User: What surface of this archaeal ParE toxin, from the parDE type II toxin-antitoxin system, does the 92-residue minibinder cover?

Target: MYGLERYPACDRSIKRKCRKNREMQDALEAKITEILQNPHAFKPLRAPLEGLRRVHVLKSFVLVYKINEARNVVELVNFLHHDEAY

Starting binder: MKLSMSDNWKIALKKKIKKLFKKYGGSDDLLKEIISVIDNTPSNNVVAIMKKIIKLFEKEPGVNAKLYDKVMTLLSAMMVALIEKQEDDDDQ

In silico complex, binder last:
Amino acid sequence: MYGLERYPACDRSIKRKCRKNREMQDALEAKITEILQNPHAFKPLRAPLEGLRRVHVLKSFVLVYKINEARNVVELVNFLHHDEAY
Amino acid sequence: MKLSMSDNWKIALKKKIKKLFKKYGGSDDLLKEIISVIDNTPSNNVVAIMKKIIKLFEKEPGVNAKLYDKVMTLLSAMMVALIEKQEDDDDQ
Repeated sequence: MYGLERYPACDRSIKRKCRKNREMQDALEAKITEILQNPHAFKPLRAPLEGLRRVHVLKSFVLVYKINEARNVVELVNFLHHDEAY
Repeated sequence: MKLSMSDNWKIALKKKIKKLFKKYGGSDDLLKEIISVIDNTPSNNVVAIMKKIIKLFEKEPGVNAKLYDKVMTLLSAMMVALIEKQEDDDDQ
């Protein structure tokens, strides 16, 4: 079973997006559980995001993570709303 | 030797960071270090670029908090744009 770590930027984004939002919190926790059970199941990204994977949370959010095989850890990289594109 | 797509996002990122530094009064030395990180980090490793930029801001005494926030927001927006572009291409 993989451990879980969060990058500081991801941790801040999760706190902001889940604040006063039980639906988001529940959806995100369910997705993190799915990732930990089978980290390789979700779509890998290509360059320039090689090594990252993403999973959708609700309709408009994306959780980005990577797998650190050497440490047996899933690293949550960022949690993003699709409207944050520049 | 034709890596035009990976080079395009780096070019756009550098251009936008330069504008933020001009607008919010960022240090020329810090800007040069950030540009060097973008140029010298492999194109397939956006996370490494983000981490290195964060460390450069942490080393800078008296860093402009507004500038830091805007750069981090820009990096997140870039990541979203790159992800959505790959999803659009896959849907075709």

Advisor: Mainly through its fourth helix, it covers the target's strand residues Val64 and Leu80, the loop from Lys43 to Leu52, and the tail from His82 to Tyr86. All structures and effects on binding here are computed by a prediction model, not measured. Swaps are always in the binder, and three-letter names mean target residues unless marked otherwise.

User: What happens with lysine 16 to arginine and valine 80 to glutamate?

Advisor: The lysine rests on Tyr86, the valine on Leu80, His82, Glu84 and Ala85. The variant scores level with the parent sequence, the best design so far, which stays. Glutamate hydrogen-bonds to His82 while arginine only grazes Tyr86, so gains and losses may cancel.

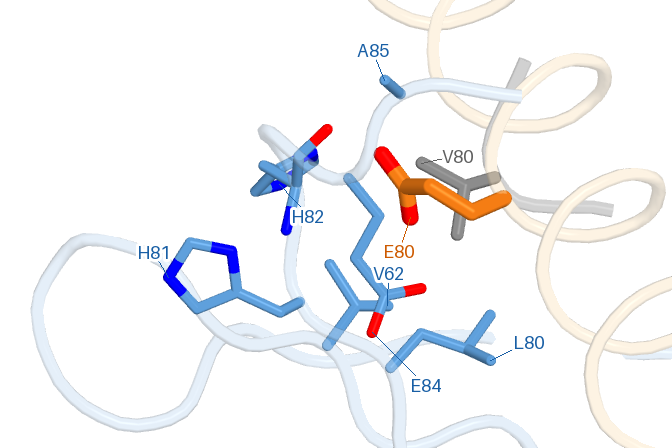
Valine 80 to glutamate near Leu80 and His82, with the old side chain gray, the new one orange and target residues blue. Each close-up shows one of several predicted models, with close polar atoms joined by dashes; a bond that most other predictions lack is treated as absent in the text.

User: And methionine 78 to phenylalanine with valine 80 to proline?

Advisor: The methionine lies against Tyr86, the valine by Leu80 and His82. The predicted loss is large, and the binder cannot be placed reliably. Proline lacks the backbone hydrogen a helix needs and probably distorts this one, though phenylalanine may contribute.

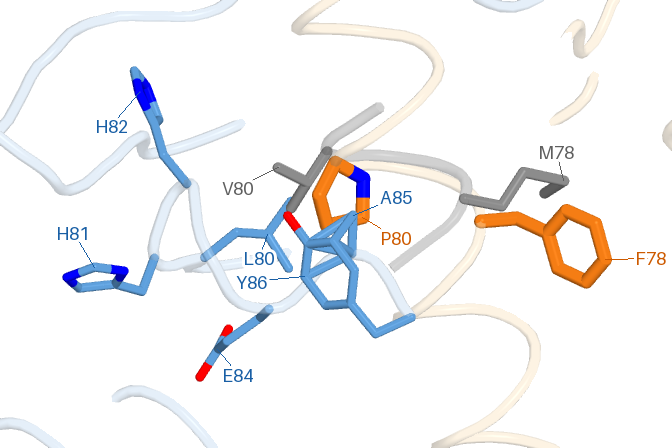
Methionine 78 to phenylalanine and valine 80 to proline, with Leu80, His82 and Tyr86.

User: What about alanine 77 to leucine and glutamate 84 to valine?

Advisor: The alanine touches Ala85 and Tyr86, and the glutamate hydrogen-bonds to His82. The prediction is essentially unchanged. Leucine meets Glu84 instead, and valine still leans on His82, suggesting that hydrogen bond is dispensable.

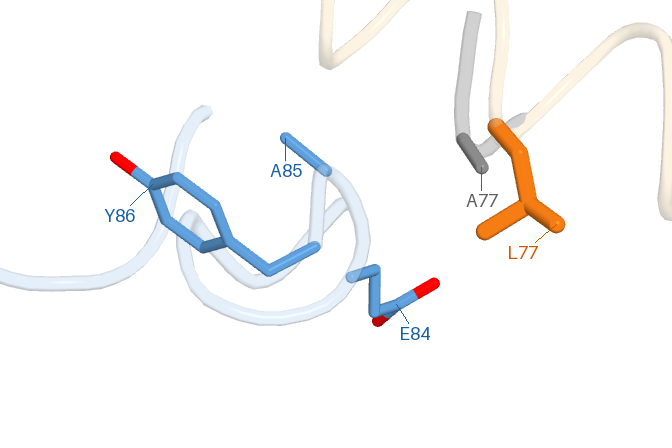
Alanine 77 to leucine, with Glu84, Ala85 and Tyr86.

User: Alanine 77 to methionine with methionine 79 to valine?

Advisor: The alanine faces the target's tail, while methionine 79 reaches Val64 and Leu80. This comes out behind in the prediction, with no trustworthy placement. Short, branched valine may fail to reach that hydrophobic patch, but either swap could be responsible.

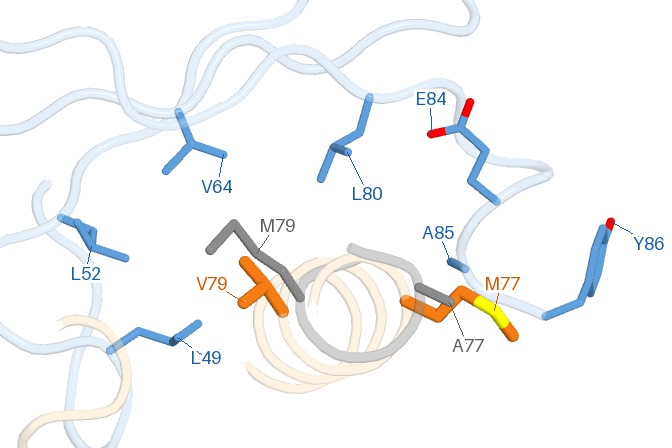
Alanine 77 to methionine and methionine 79 to valine, with Val64, Leu80 and Tyr86.

User: How do alanine 81 to isoleucine and aspartate 90 to asparagine fare?

Advisor: The alanine skims Ala85 and Tyr86, and the aspartate forms salt bridges with Lys43 and Arg46. The variant scores about the same. Neutral asparagine gives up the bridges, perhaps offset by isoleucine settling against Ala85.

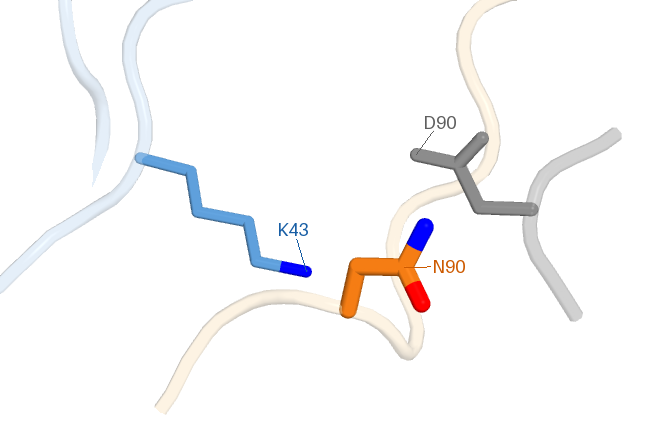
Aspartate 90 to asparagine near Lys43, with the old binder laid onto the new pose.

User: Lysine 16 to leucine and methionine 79 to asparagine?

Advisor: The lysine touches Tyr86, the methionine Val64 and Leu80. The pair is computed to be unfavorable, and the binder's position becomes uncertain. Polar asparagine likely suits that greasy patch poorly, although its effect is not isolated.

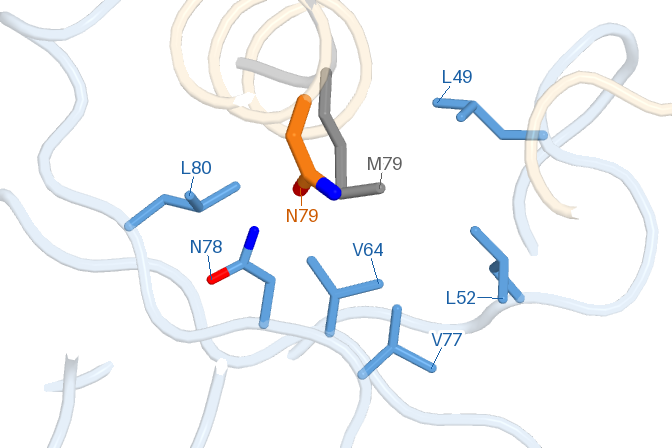
Methionine 79 to asparagine near Val64 and Leu80, with the variant laid onto the earlier design's pose.

User: What of glutamine 86 to leucine with aspartate 90 to tyrosine?

Advisor: The glutamine hydrogen-bonds to the backbone of Arg46 and Ala47, and the aspartate pairs with Lys43 and Arg46. This scores below the parent sequence, without a dependable pose. Since asparagine is tolerated at 90, tyrosine's bulk or the combined loss of polar links may matter more than charge alone.

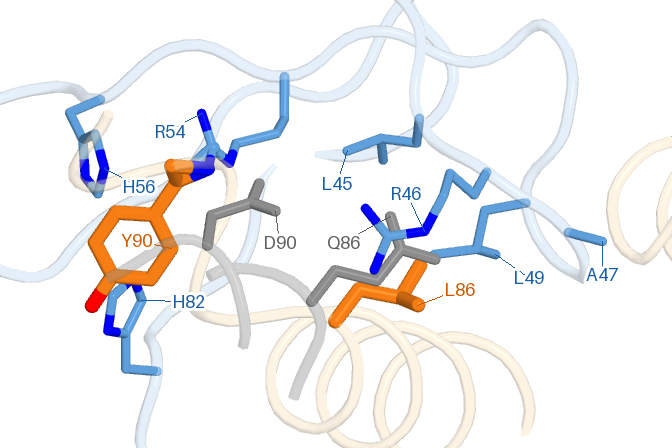
Glutamine 86 to leucine and aspartate 90 to tyrosine, with Arg46, Ala47 and Arg54.

User: Methionine 72 to leucine and valine 80 to methionine?

Advisor: Methionine 72 has no lasting contact, and the valine sits against Leu80, His82, Glu84 and Ala85. The predicted gain is large, and this becomes the parent sequence. Leucine lies along Arg12, which now also hydrogen-bonds to the binder's Thr73. The new methionine extends to Val62 and His81, plausibly filling space that valine leaves empty, though the swaps share the credit.

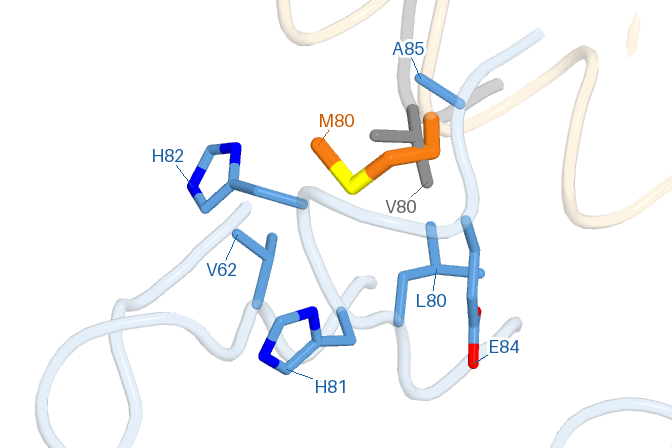
Valine 80 to methionine, with Val62, Leu80, His81 and His82.

User: Leucine 3 to lysine with serine 76 to glycine?

Advisor: The leucine, in a loop, makes no regular contact, while the serine hydrogen-bonds to Asn78. The variant comes out ahead in the prediction, and both swaps are carried forward. Lysine stays off the target and glycine only brushes Asn78 and Leu80. These contacts do not explain the gain, though glycine might let the helix sit closer.

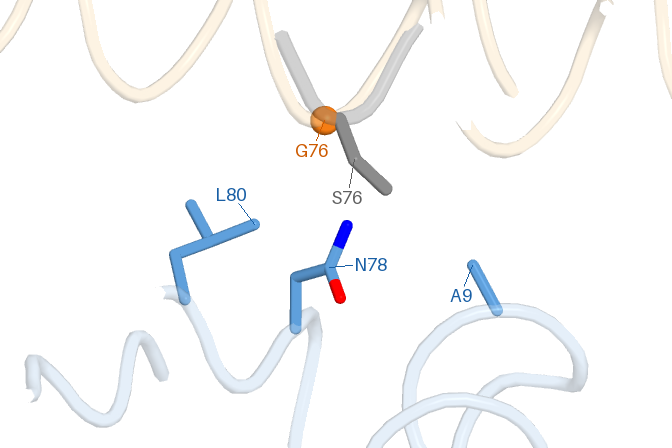
Serine 76 to glycine, with Ala9, Asn78 and Leu80.

User: Threonine 73 to aspartate and alanine 77 to serine?

Advisor: The threonine hydrogen-bonds to Arg12, and the alanine touches Tyr86. There is no real predicted change. Aspartate bridges to Arg12 and Arg16, and serine bonds to the Glu84 backbone, but shedding water from these polar groups may cost what the bonds return.

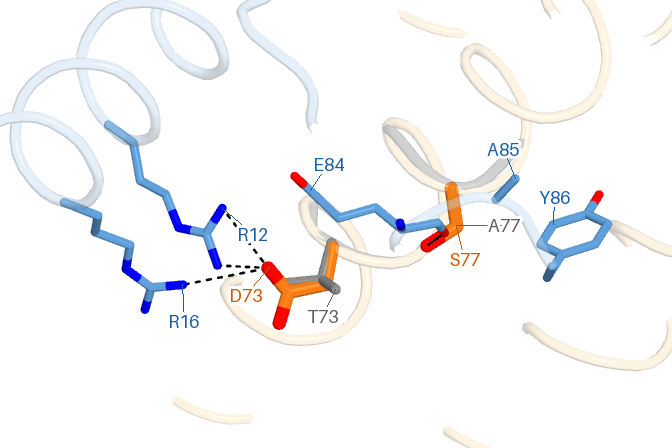
Threonine 73 to aspartate and alanine 77 to serine, with Arg12, Arg16 and Glu84.

User: What about glutamine 86 to arginine and glutamate 87 to aspartate?

Advisor: The glutamine bonds to the Arg46 backbone, and the glutamate pairs with Arg54. The result is a predicted loss. Arginine puts positive charge beside Arg46, aspartate seems too short for Arg54, and the binder's Asp90 loses Lys43. Charge pairing with this basic patch probably suffers.

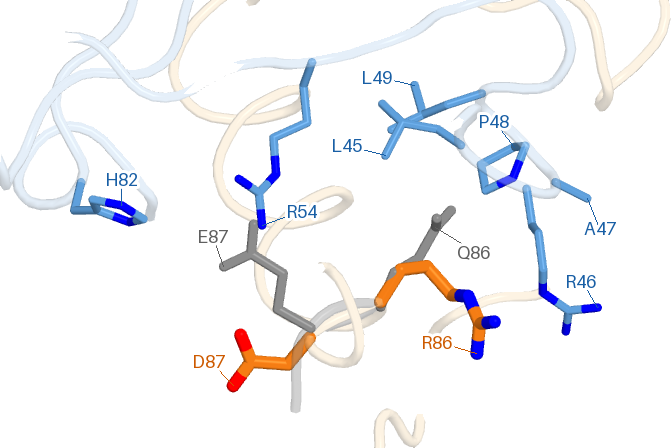
Glutamine 86 to arginine and glutamate 87 to aspartate, with Arg46 and Arg54.

User: Threonine 73 to serine with methionine 80 to leucine?

Advisor: The threonine bonds to Arg12, and the methionine spans Val62, Leu80, His81, His82 and Ala85. The variant scores below the parent sequence. Serine keeps the bond, but leucine misses Val62 and His81, so reduced reach is the likelier cause.

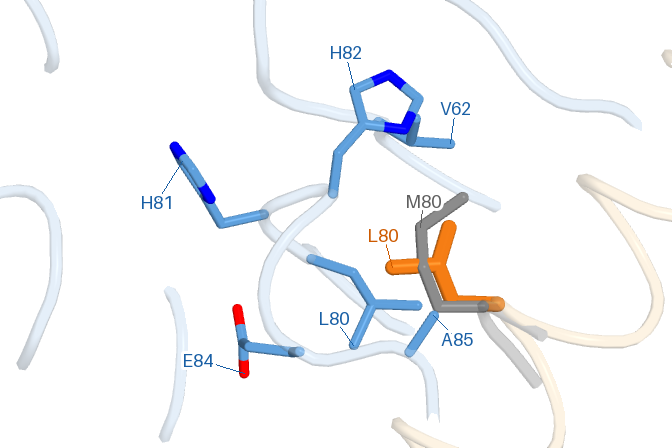
Methionine 80 to leucine, with Val62, His81 and His82.

User: Glycine 76 to alanine and methionine 78 to glutamate?

Advisor: The glycine lies just off Asn78 and Leu80, and the methionine rests on Tyr86. This comes out far behind in the prediction. Glutamate leaves Tyr86, and the binder's Trp9 and Lys16 lose Pro48 and Tyr86, respectively. Charge replacing a hydrophobic contact may unsettle the interface, and alanine could add crowding.

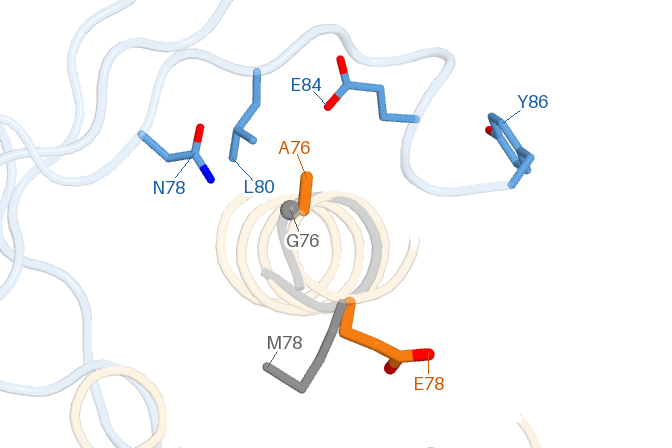
Glycine 76 to alanine and methionine 78 to glutamate, with Asn78, Leu80 and Tyr86.

User: And glutamine 86 to arginine with aspartate 89 to glutamine?

Advisor: Glutamine 86 bonds to the Arg46 backbone, while the aspartate only skirts that residue. The combination is computed to be unfavorable. Arginine loses the bond, the new glutamine finds no partner, and the binder's Asp90 again loses Lys43. Added positive charge seems unwelcome by this loop.

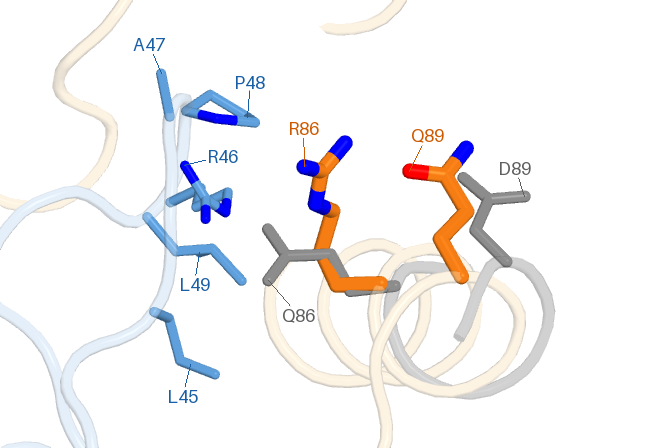
Glutamine 86 to arginine and aspartate 89 to glutamine, with Arg46, Ala47 and Leu49.

User: Tryptophan 9 to threonine and methionine 78 to valine?

Advisor: The tryptophan, in the first helix, covers Pro48, and the methionine meets Tyr86. The variant falls behind in the prediction. Threonine loses Pro48, and although valine keeps Tyr86, the binder's Leu74 lets go of it. Smaller side chains probably leave both rings less covered.

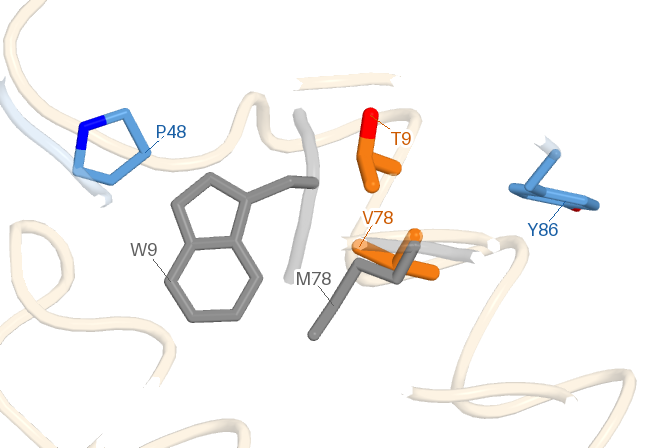
Tryptophan 9 to threonine and methionine 78 to valine, with Pro48 and Tyr86.

User: How about alanine 77 to methionine with leucine 82 to tryptophan?

Advisor: The alanine touches Tyr86, and the leucine nestles against Pro48 and Leu49. A large predicted loss follows. Both replacements keep those partners, but the binder's Trp9, Val47 and Met78 lose Pro48, Tyr7 and Tyr86, respectively. The added bulk may wedge neighbors away.

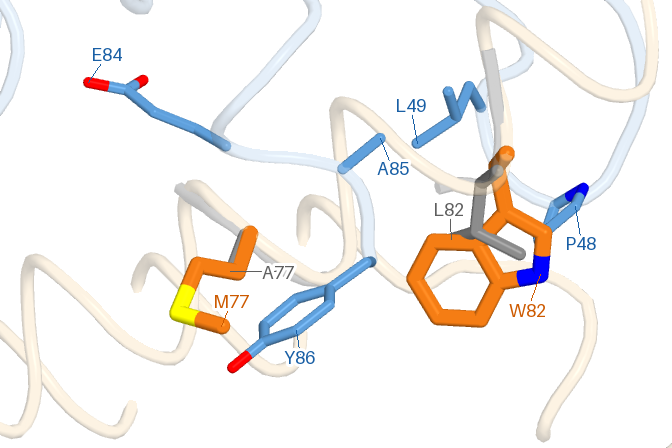
Alanine 77 to methionine and leucine 82 to tryptophan, with Pro48, Leu49 and Tyr86.

User: Isoleucine 83 to valine and glutamate 84 to lysine?

Advisor: The isoleucine contacts Leu45, and the glutamate bonds to His82. The variant ties with the parent sequence in the prediction. Both new residues touch the target only lightly, but the binder's Gln86 picks up Leu45 and its Glu87 bonds to His56 and His82, perhaps compensating.

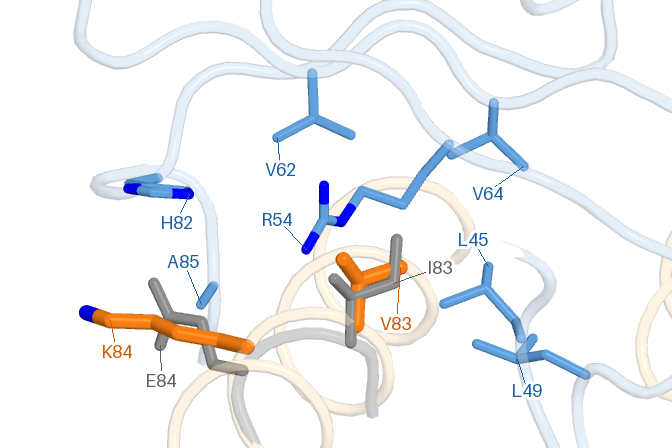
Isoleucine 83 to valine and glutamate 84 to lysine, with Leu45 and His82.

User: Valine 47 to leucine with glutamine 86 to leucine?

Advisor: The valine, in the third helix, touches Tyr7 and Leu52, and the glutamine bonds to the Arg46 backbone. Predicted binding holds steady. Leucine 47 meets Tyr7, Lys66 and Val77, while leucine 86 bonds to Arg46 through its backbone and reaches Leu49. That points to tyrosine 90 as the likelier problem in the earlier pairing.

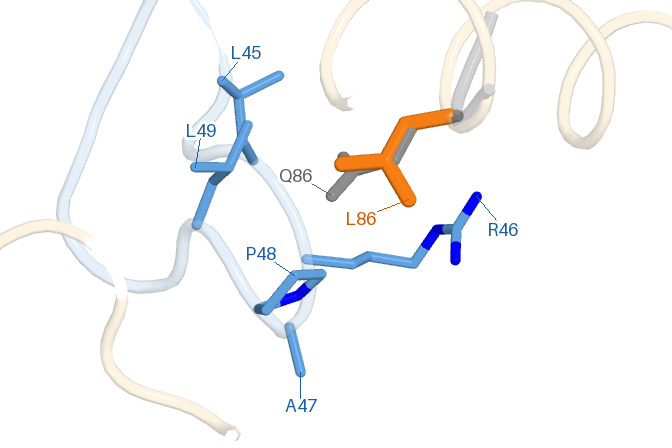
Glutamine 86 to leucine, with Arg46 and Leu49.

User: Serine 36 to aspartate and glutamate 84 to lysine?

Advisor: The serine, in the second helix, is off the interface, and the glutamate bonds to His82. The variant scores much like the parent sequence. Aspartate also stays clear, and lysine bonds to the His82 backbone, so charge at 84 appears to matter little.

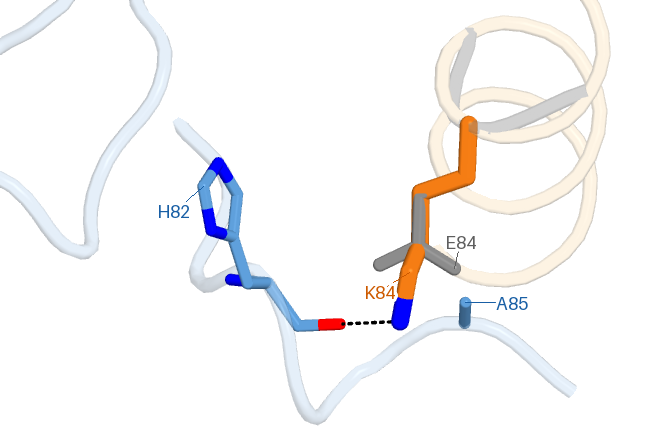
Glutamate 84 to lysine, with His82 and Ala85.

User: Which design is best overall?

Advisor: The one carrying leucine 3 to lysine, methionine 72 to leucine, serine 76 to glycine and valine 80 to methionine. It scores far above the start, with a confidently predicted interface.

Final binder: MKKSMSDNWKIALKKKIKKLFKKYGGSDDLLKEIISVIDNTPSNNVVAIMKKIIKLFEKEPGVNAKLYDKVLTLLGAMMMALIEKQEDDDDQ

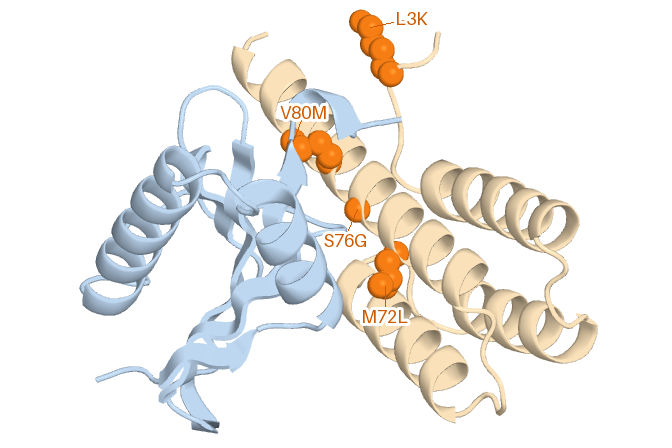
The final complex, target pale blue and binder pale orange, with side chains that differ from the start as orange spheres.

User: What does this target want from a binder?

Advisor: Because the swaps come in pairs, each position's role is an inference. The predictions favor a hydrophobic core on the binder's fourth helix: methionine 80 reaching Val62, methionine 79 on Val64 and Leu80, methionine 78 on Tyr86, and leucine 82, alongside the first helix's tryptophan 9, on Pro48. They also favor leucine 72 by Arg12, glycine at 76, and an uncharged residue at 86, with acidic 87 and 90 suiting the basic patch. Positions 73 and 84 look tolerant. They disfavor proline or leucine at 80, shorter or polar residues at 78 and 79, arginine at 86, and extra bulk such as methionine 77, tryptophan 82 or tyrosine 90.